The target is a MerR family transcriptional regulator from Eubacteriales, possibly a single domain of it, and the binder is a 122-residue nanobody. Every structure and outcome here is a computer prediction, not a laboratory measurement.

Target sequence: MLSIGEFSKICKVSTKTLRYYAEIGLILPSEINPETGYRYYAIEQLETMLLIIRLKSYNFSLEEIKQMIESGELYEEKLYVALTRKREDIRKQLHEQKKRLYQLECDISNLKNGKPIMSYLDDIDVELVDVPKM

Starting design: QVQLQESGGGSVQAGGSLTLSCAASGYTYSIDLMGWFRQAPGKENEGVAAILVGSGFATYADSVKGRFTISRDNAKDTVYLRMNSLKPEDTAIYYCASIDKDSDDGGVFDYWGQGTQVTVSS

Predicted starting complex, target first:
């Protein structure tokens, strides 16, 4: 058994965060001393906590992580599906950010060359409405 | 501030049952854990059961395991201790206590009730 302080140090997660995770039922202490209120975690729970940390790093919500951990025997199948969907989401986000960065670089270049940013809007082929030049 | 009030104490014969209640009032959303303690005459205060109010996770002293059940009703800010198969050794003043969410790692219960007497006759 590990005290909440020992578990916190090993997982590099604050005791405050661990108390919150217990409050929402994400990961619970395996034992509480009824005389002190002190919380203890089983060594086997380190693996669960490391999984929670990894899934958080992929921007899964705590609710999504809780649902995956509670899946029982279907856990590995649900995890595989969730990870592959997250991969595709991240690929899409990367693509959109790449497009955004390109447009931003064009705007910076136009400003550096003395072009007003509003004159850039006049070159939109499908728009027939002039915008104010600045 | 939190205020705790116990009720449901009384006298029963060995083998009987009682249910204690602890109603919390005041700043109750600050409560993280609630527990029951007991003090028999001439003995030290001992922890009996505790519950995390958010999740419902419960723990028990070995001396009461399988006989006592702690539960909560968060809508009423109340915890209960259902005591079955009572023994004369369970005779004590029973206290409700709580730990706040912003309290440090335990070892100190922040708020205490006044106590309720439980007497179990042979």
């Amino acid at each position: 058994m590990l005290s909440i302080g020992e578990f916190s140090k090993i997982c590099k997660v604050s005791t405050k965060t661990l108390r919150y995770y217990a409050e929402i039922g994400l990961i619970l202490p395996s034992e509480i001393n009824p005389e002190t209120g002190y919380r203890y975690y089983a060594i086997e729970q380190l693996e669960t906590m490391l999984l929670i940390i990894r899934l958080k790093s992929y921007n899964f919500s705590l609710e999504e992580i809780k649902q995956m951990i509670e899946s029982g025997e279907l856990y590995e199948e649900k995890l595989y599906v969730a990870l592959t969907r997250k991969r595709e989401d991240i690929r899409k986000q990367l693509h959109e950010q790449k497009k955004r960065l390109y447009q931003l670089e064009c705007d910076i270049s136009n400003l550096k060359n003395g072009k007003p940013i509003m004159s850039y809007l006049d070159d939109i082929d499908v728009e027939l409405v002039d915008v104010p030049k600045m | 501030q939190v205020q705790l009030q116990e009720s449901g104490g009384g006298s029963v014969q060995a083998g009987g049952s009682l249910t204690l209640s602890c109603a919390a009032s005041g700043y109750t959303y600050s409560i993280d854990l609630m527990g029951w303690f007991r003090q028999a005459p001439g003995k030290e205060n001992e922890g009996v059961a505790a519950i995390l109010v958010g999740s419902g996770f419960a723990t028990y002293a070995d001396s009461v395991k399988g006989r006592f059940t702690i539960s909560r009703d968060n809508a009423k800010d109340t915890v209960y201790l259902r005591m079955n198969s009572l023994k004369p050794e369970d005779t004590a003043i029973y206290y409700c206590a709580s730990i706040d969410k912003d309290s440090d790692d335990g070892g100190v219960f922040d708020y205490w009730g006044q106590g309720t007497q439980v007497t179990v006759s042979s």

Numbering runs sequentially along each chain, not by an antibody scheme. The binder's CDR2 residues L52, F57 and T59, with L33 of CDR1, gather around target I32. CDR3 residues G107 and F109 meet target T36, and the framework touches target E35. Salt bridges join binder D32, K101 and D105 to target R39, E23 and R19, respectively. Each candidate is made from, and compared with, the best design so far, called the parent.

Q: What does D105R, in CDR3, do?

A: It is predicted to be neutral, so the parent stays. D105 pairs with target R19 and rests against I4 and Y38, whereas arginine finds no lasting partner. Binder G107 also loses its backbone hydrogen bond to target T36. These contacts appear dispensable here.

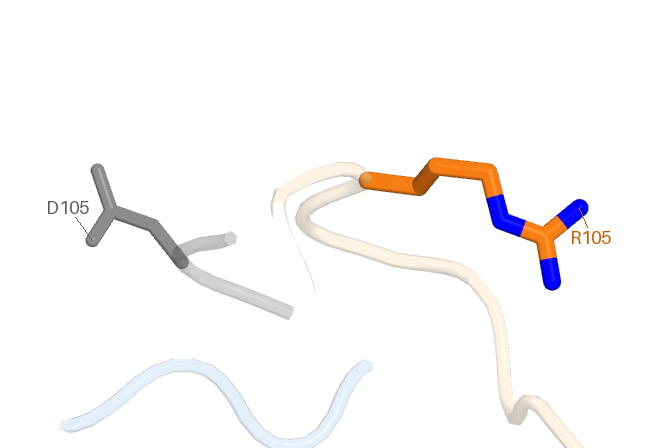
D105R, with the old binder laid onto the new pose and no target residue near enough to draw; close-ups show old side chains gray, new ones orange and target residues blue. Here and below, any dashes link polar atoms that lie close in one sampled model; the text follows the consensus of the predictions, so the two can differ.

Q: How does F57Y, in CDR2, fare?

A: Predicted binding is reduced. Tyrosine keeps the contact with target I32, reaches L28 and hydrogen-bonds to the S30 backbone. That bond may not repay the cost of taking a hydroxyl out of water.

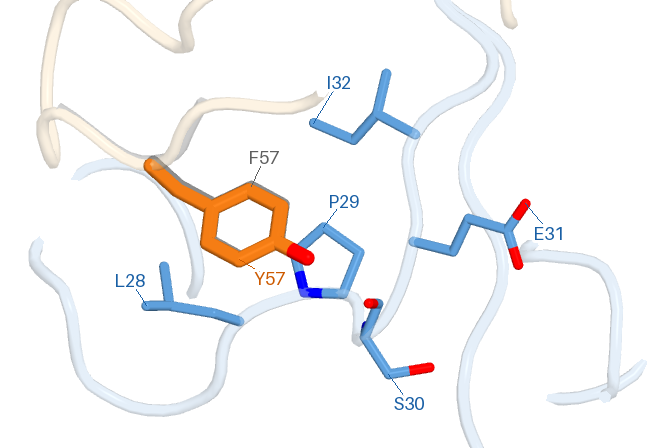
F57Y with target L28, P29, S30, E31 and I32.

Q: What about D105P?

A: Predicted binding is essentially unchanged, and the parent stays. Proline only grazes target I4, R19 and Y38, and the bond from binder G107 to target T36 disappears. Again the salt bridge seems expendable.

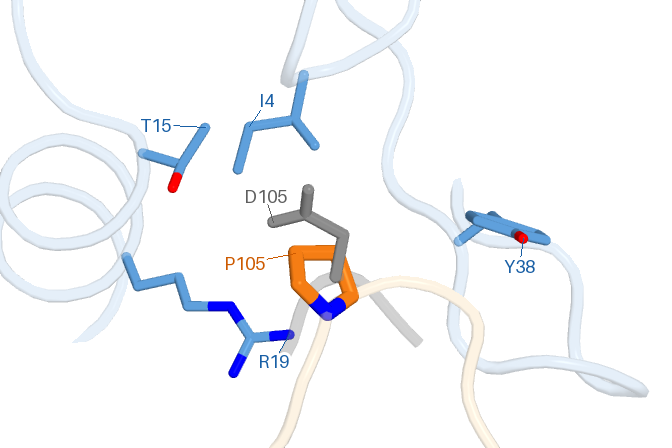
D105P with target I4, T15, R19 and Y38.

Q: What follows from G106N, in CDR3?

A: It is predicted to stabilize the complex, and the candidate becomes the parent. Glycine brushes target T36 and Y38, and asparagine only Y38. Elsewhere, binder A50 meets target P34, and binder D105 gains a backbone hydrogen bond to target Y38 while G107 loses its bond to T36. Replacing flexible glycine may favor a better-fitting loop shape.

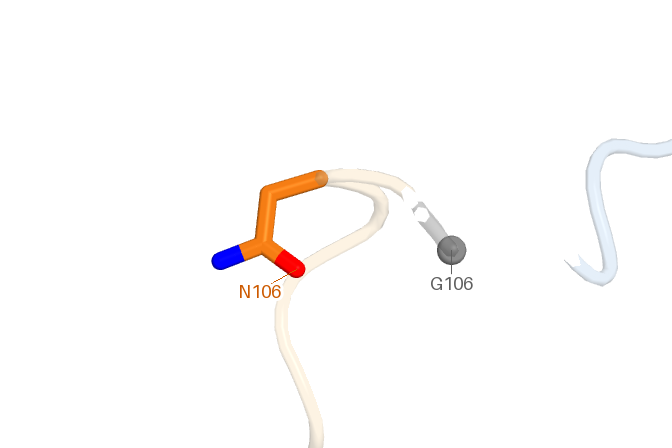
G106N, with the old binder laid onto the new pose and no target residue near enough to draw.

Q: What does F57Y do in this parent?

A: It is again predicted to be deleterious. Phenylalanine already lies against target L28 and I32, so tyrosine adds just the hydrogen bond to the S30 backbone. This patch seems to prefer a nonpolar ring.

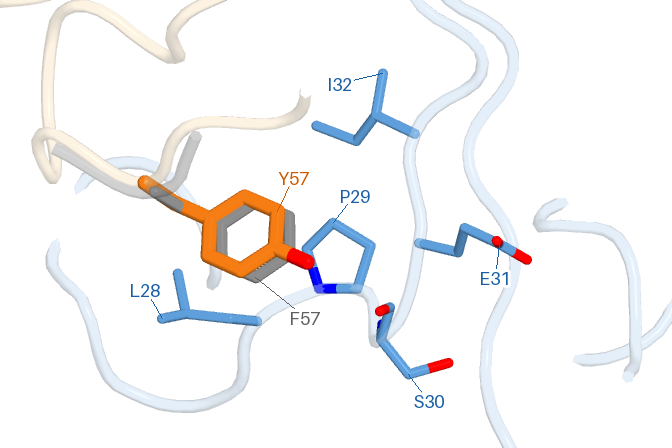
F57Y with target L28, P29, S30, E31 and I32.

Q: How does L52I, in CDR2, turn out?

A: The candidate is expected to be a stronger binder and becomes the parent. Leucine touches target P29 and I32, while isoleucine also reaches A22 and R39. Binder S55 gains hydrogen bonds to the backbone of target A22 and E23, though binder L33 leaves target I32. Branching nearer the backbone may seat CDR2 better against the target helix.

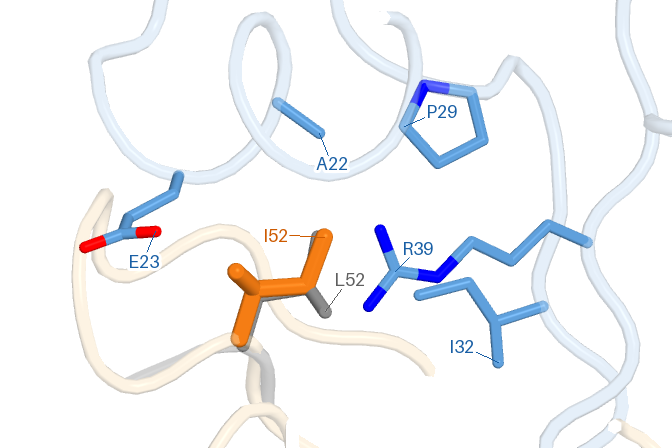
L52I with target A22, E23, P29, I32 and R39.

Q: What about F109I, in CDR3?

A: Predicted binding is sharply reduced. The phenyl ring lies against target T36 and G37, but isoleucine keeps no dependable contact. Reach and a flat face probably matter more here than hydrophobicity alone.

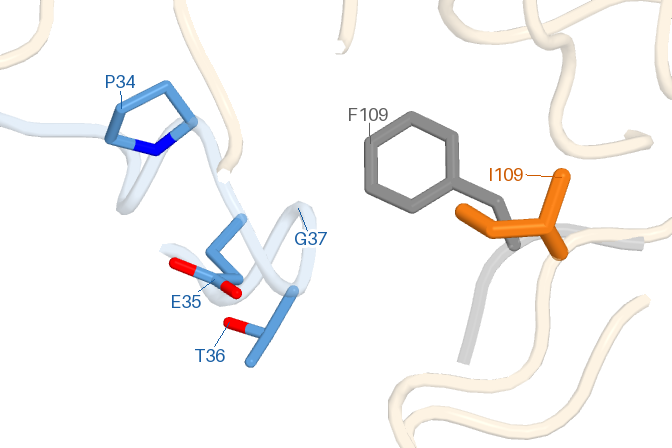
F109I with target P34, E35, T36 and G37.

Q: What is the effect of G107N, in CDR3?

A: It is predicted to be neutral and is not kept. Glycine skims target E35, T36 and Y38, whereas asparagine hydrogen-bonds to R19 and rests against G37 and Y38. Binder L33 regains target I32, and binder D105 bonds to target T15. Added contacts need not improve a prediction.

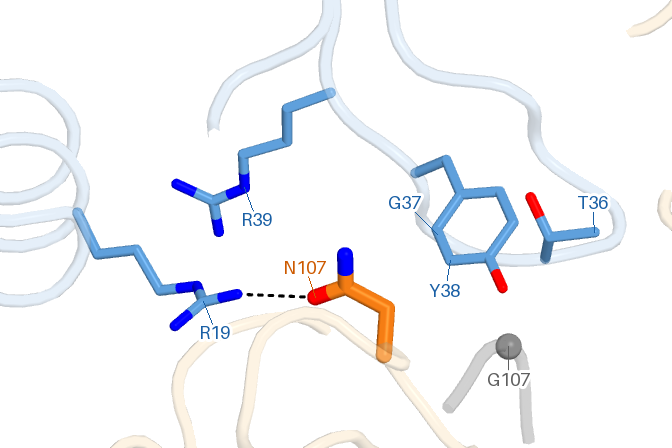
G107N, with the old binder laid onto the new pose, beside target R19, T36, G37, Y38 and R39.

Q: How does D32L, in CDR1, fare?

A: It is predicted to destabilize the complex. Leucine gives up the salt bridge to target R39 and leans on R19 and E23 instead. Binder I52 also loses target R39. New contacts from binder L33, S55 and K101 apparently cannot replace the charge pairing.

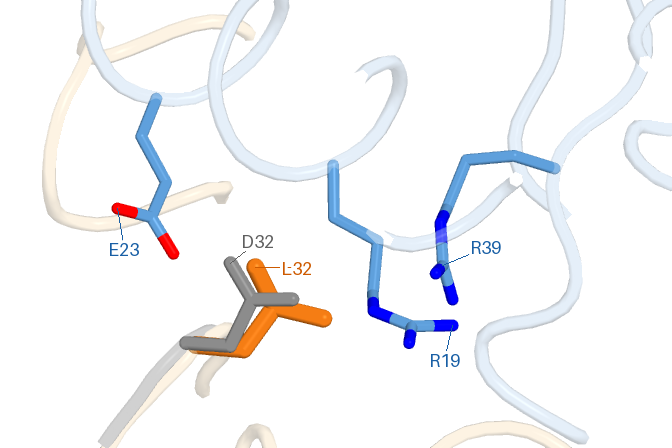
D32L with target R19, E23 and R39.

Q: What does D105R do with G106N and L52I present?

A: Here it is predicted to be beneficial, and the candidate becomes the parent. Aspartate's salt bridge to target R19 and backbone bond to Y38 give way to an arginine lying against R19, near the positive charges of R19 and R39. Binder N106 gains a backbone bond to target Y38, and binder L33 regains target I32. Like charges normally repel, so the contacts do not readily explain the gain. The earlier neutral result suggests it depends on the other changes.

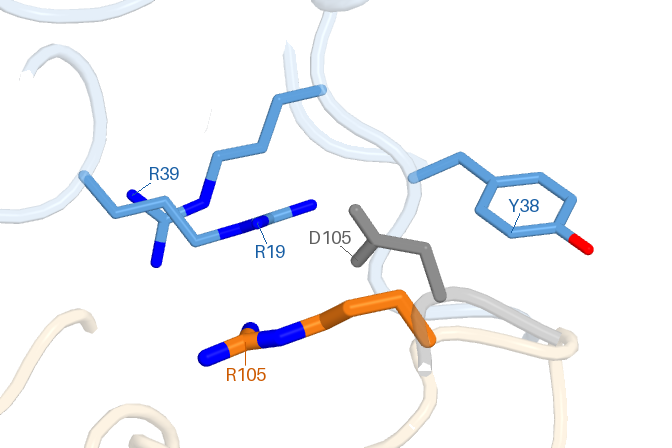
D105R with target R19, Y38 and R39.

Q: What comes of T59V, in CDR2?

A: Predicted binding is about the same, so the parent stays. Threonine touches target I32 and P34 and hydrogen-bonds to the I32 backbone. Valine, similar in shape, keeps only the nonpolar contact with I32, suggesting the hydroxyl contributes little overall.

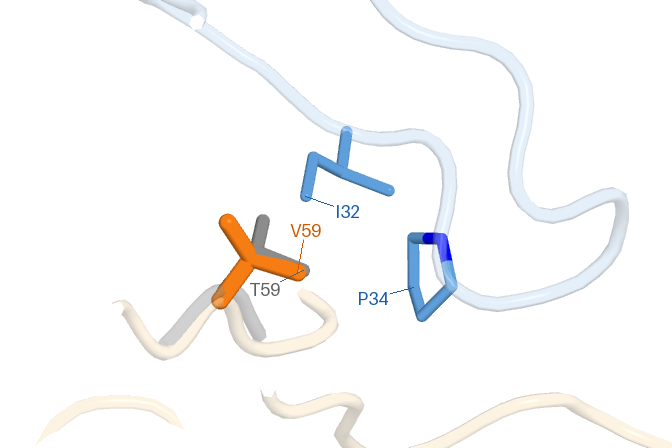
T59V with target I32 and P34.

Q: What about D32N?

A: The candidate is expected to be a much weaker binder. The salt bridge to target R39 becomes a hydrogen bond, and binder N106 and G107 lose their backbone bonds to target Y38. A new salt bridge from binder D102 to target K16 does not compensate. Together with D32L, this points to a need for negative charge.

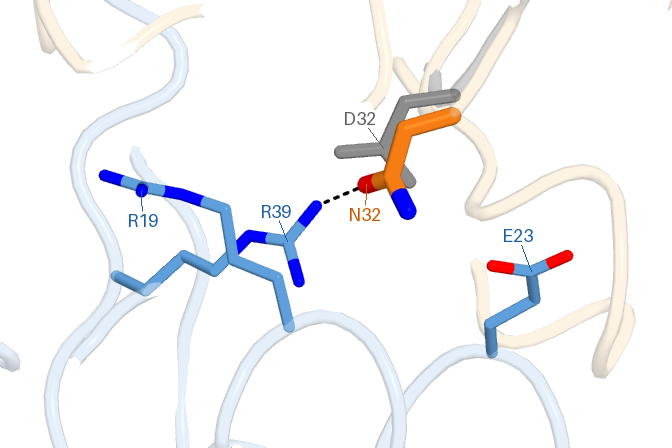
D32N with target R19, E23 and R39.

Q: How does T59A turn out?

A: It is predicted to be neutral and is not carried forward. Alanine still touches target I32 but loses P34 and the hydrogen bond, and binder L33 slips off target I32. The position seems tolerant of small side chains.

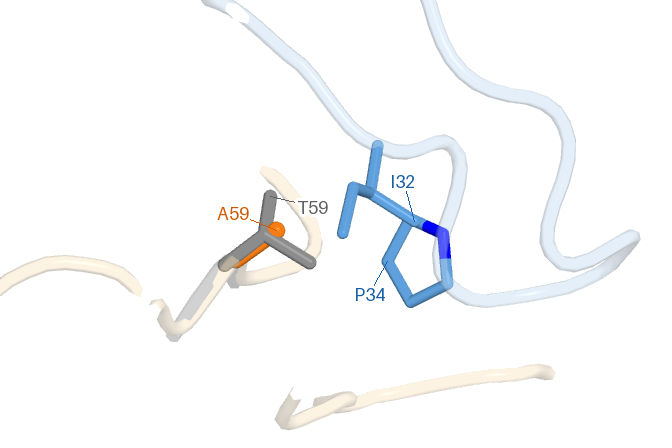
T59A with target I32 and P34.

Q: What does K101R, in CDR3, do?

A: Predicted binding is reduced. Arginine retains lysine's salt bridge to target E23, but binder N106 and G107 lose their backbone bonds to target Y38. The bulkier charged group may displace the loop.

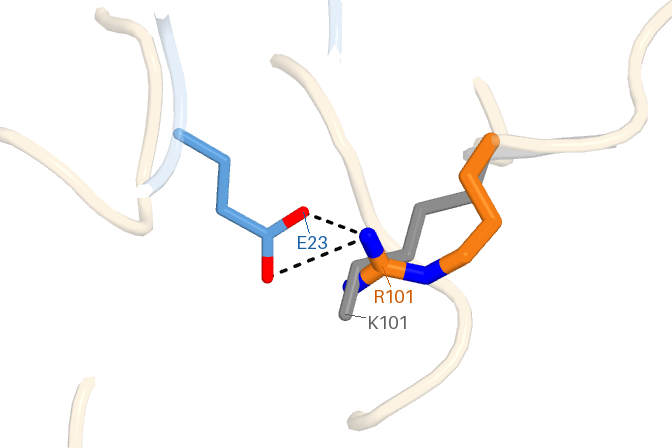
K101R with target E23.

Q: What is the effect of I99R, in CDR3?

A: It is predicted to be strongly deleterious. Isoleucine lightly touches target T36 and G37, while arginine brings positive charge near R19. Binder L33 shifts from target I32 to G37, binder A50 loses target P34, and binder R105 no longer has its charge near target R19. Repulsion and bulk may both disturb the fit.

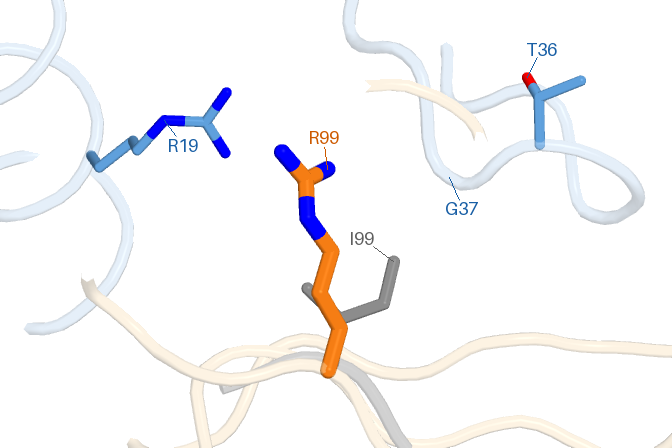
I99R with target R19, T36 and G37.

Q: How does G54H, in CDR2, fare?

A: It is predicted to destabilize the complex severely. Glycine hardly meets target E23, whereas histidine presses against it, and binder I52 loses target A22. The ring may hold CDR2 off the helix, or the loop may need glycine's flexibility.

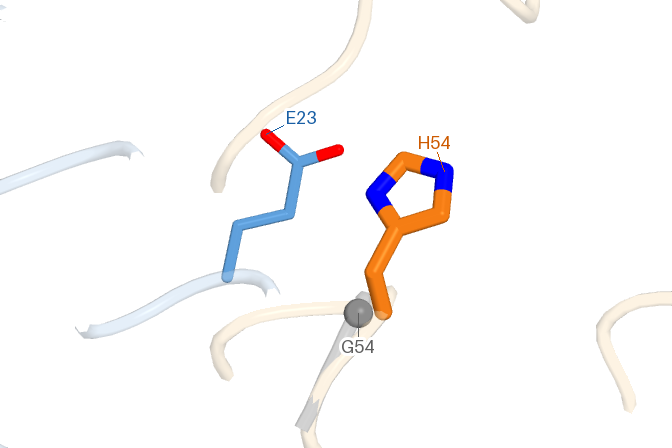
G54H with target E23.

The best design carries L52I, D105R and G106N. It is expected to be a far stronger binder than the start, and its interface is predicted with confidence.

Final design: QVQLQESGGGSVQAGGSLTLSCAASGYTYSIDLMGWFRQAPGKENEGVAAIIVGSGFATYADSVKGRFTISRDNAKDTVYLRMNSLKPEDTAIYYCASIDKDSDRNGVFDYWGQGTQVTVSS

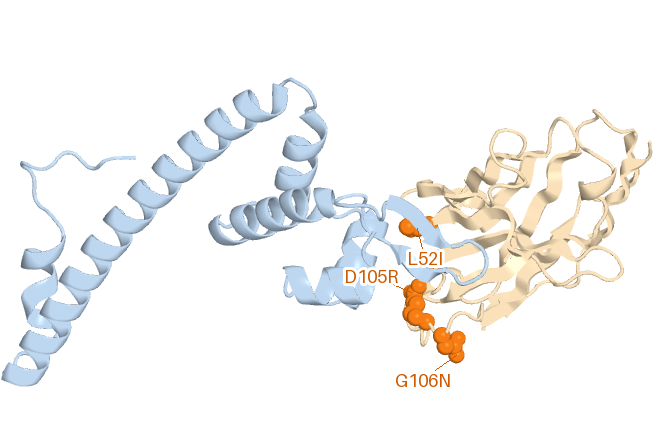
The whole final complex, with the target pale blue, the binder pale orange and side chains that differ from the start as orange spheres.

Against this target, the predictions favor nonpolar binder side chains around target L28, P29 and I32, with isoleucine at 52 and phenylalanine at 57. They also favor an aromatic ring at binder 109 against target T36 and G37, aspartate at 32 facing target R39, and lysine at 101 facing target E23. Asparagine at binder 106 appears to help CDR3 place its backbone against target Y38, and arginine at 105 helps only in the later background. Binder positions 59 and 107 tolerate the alternatives tried.

The predictions argue against removing the charge at binder 32, adding a hydroxyl at 57, losing the ring at 109, placing arginine at 99 or 101, and replacing the glycine at 54 with a bulky residue.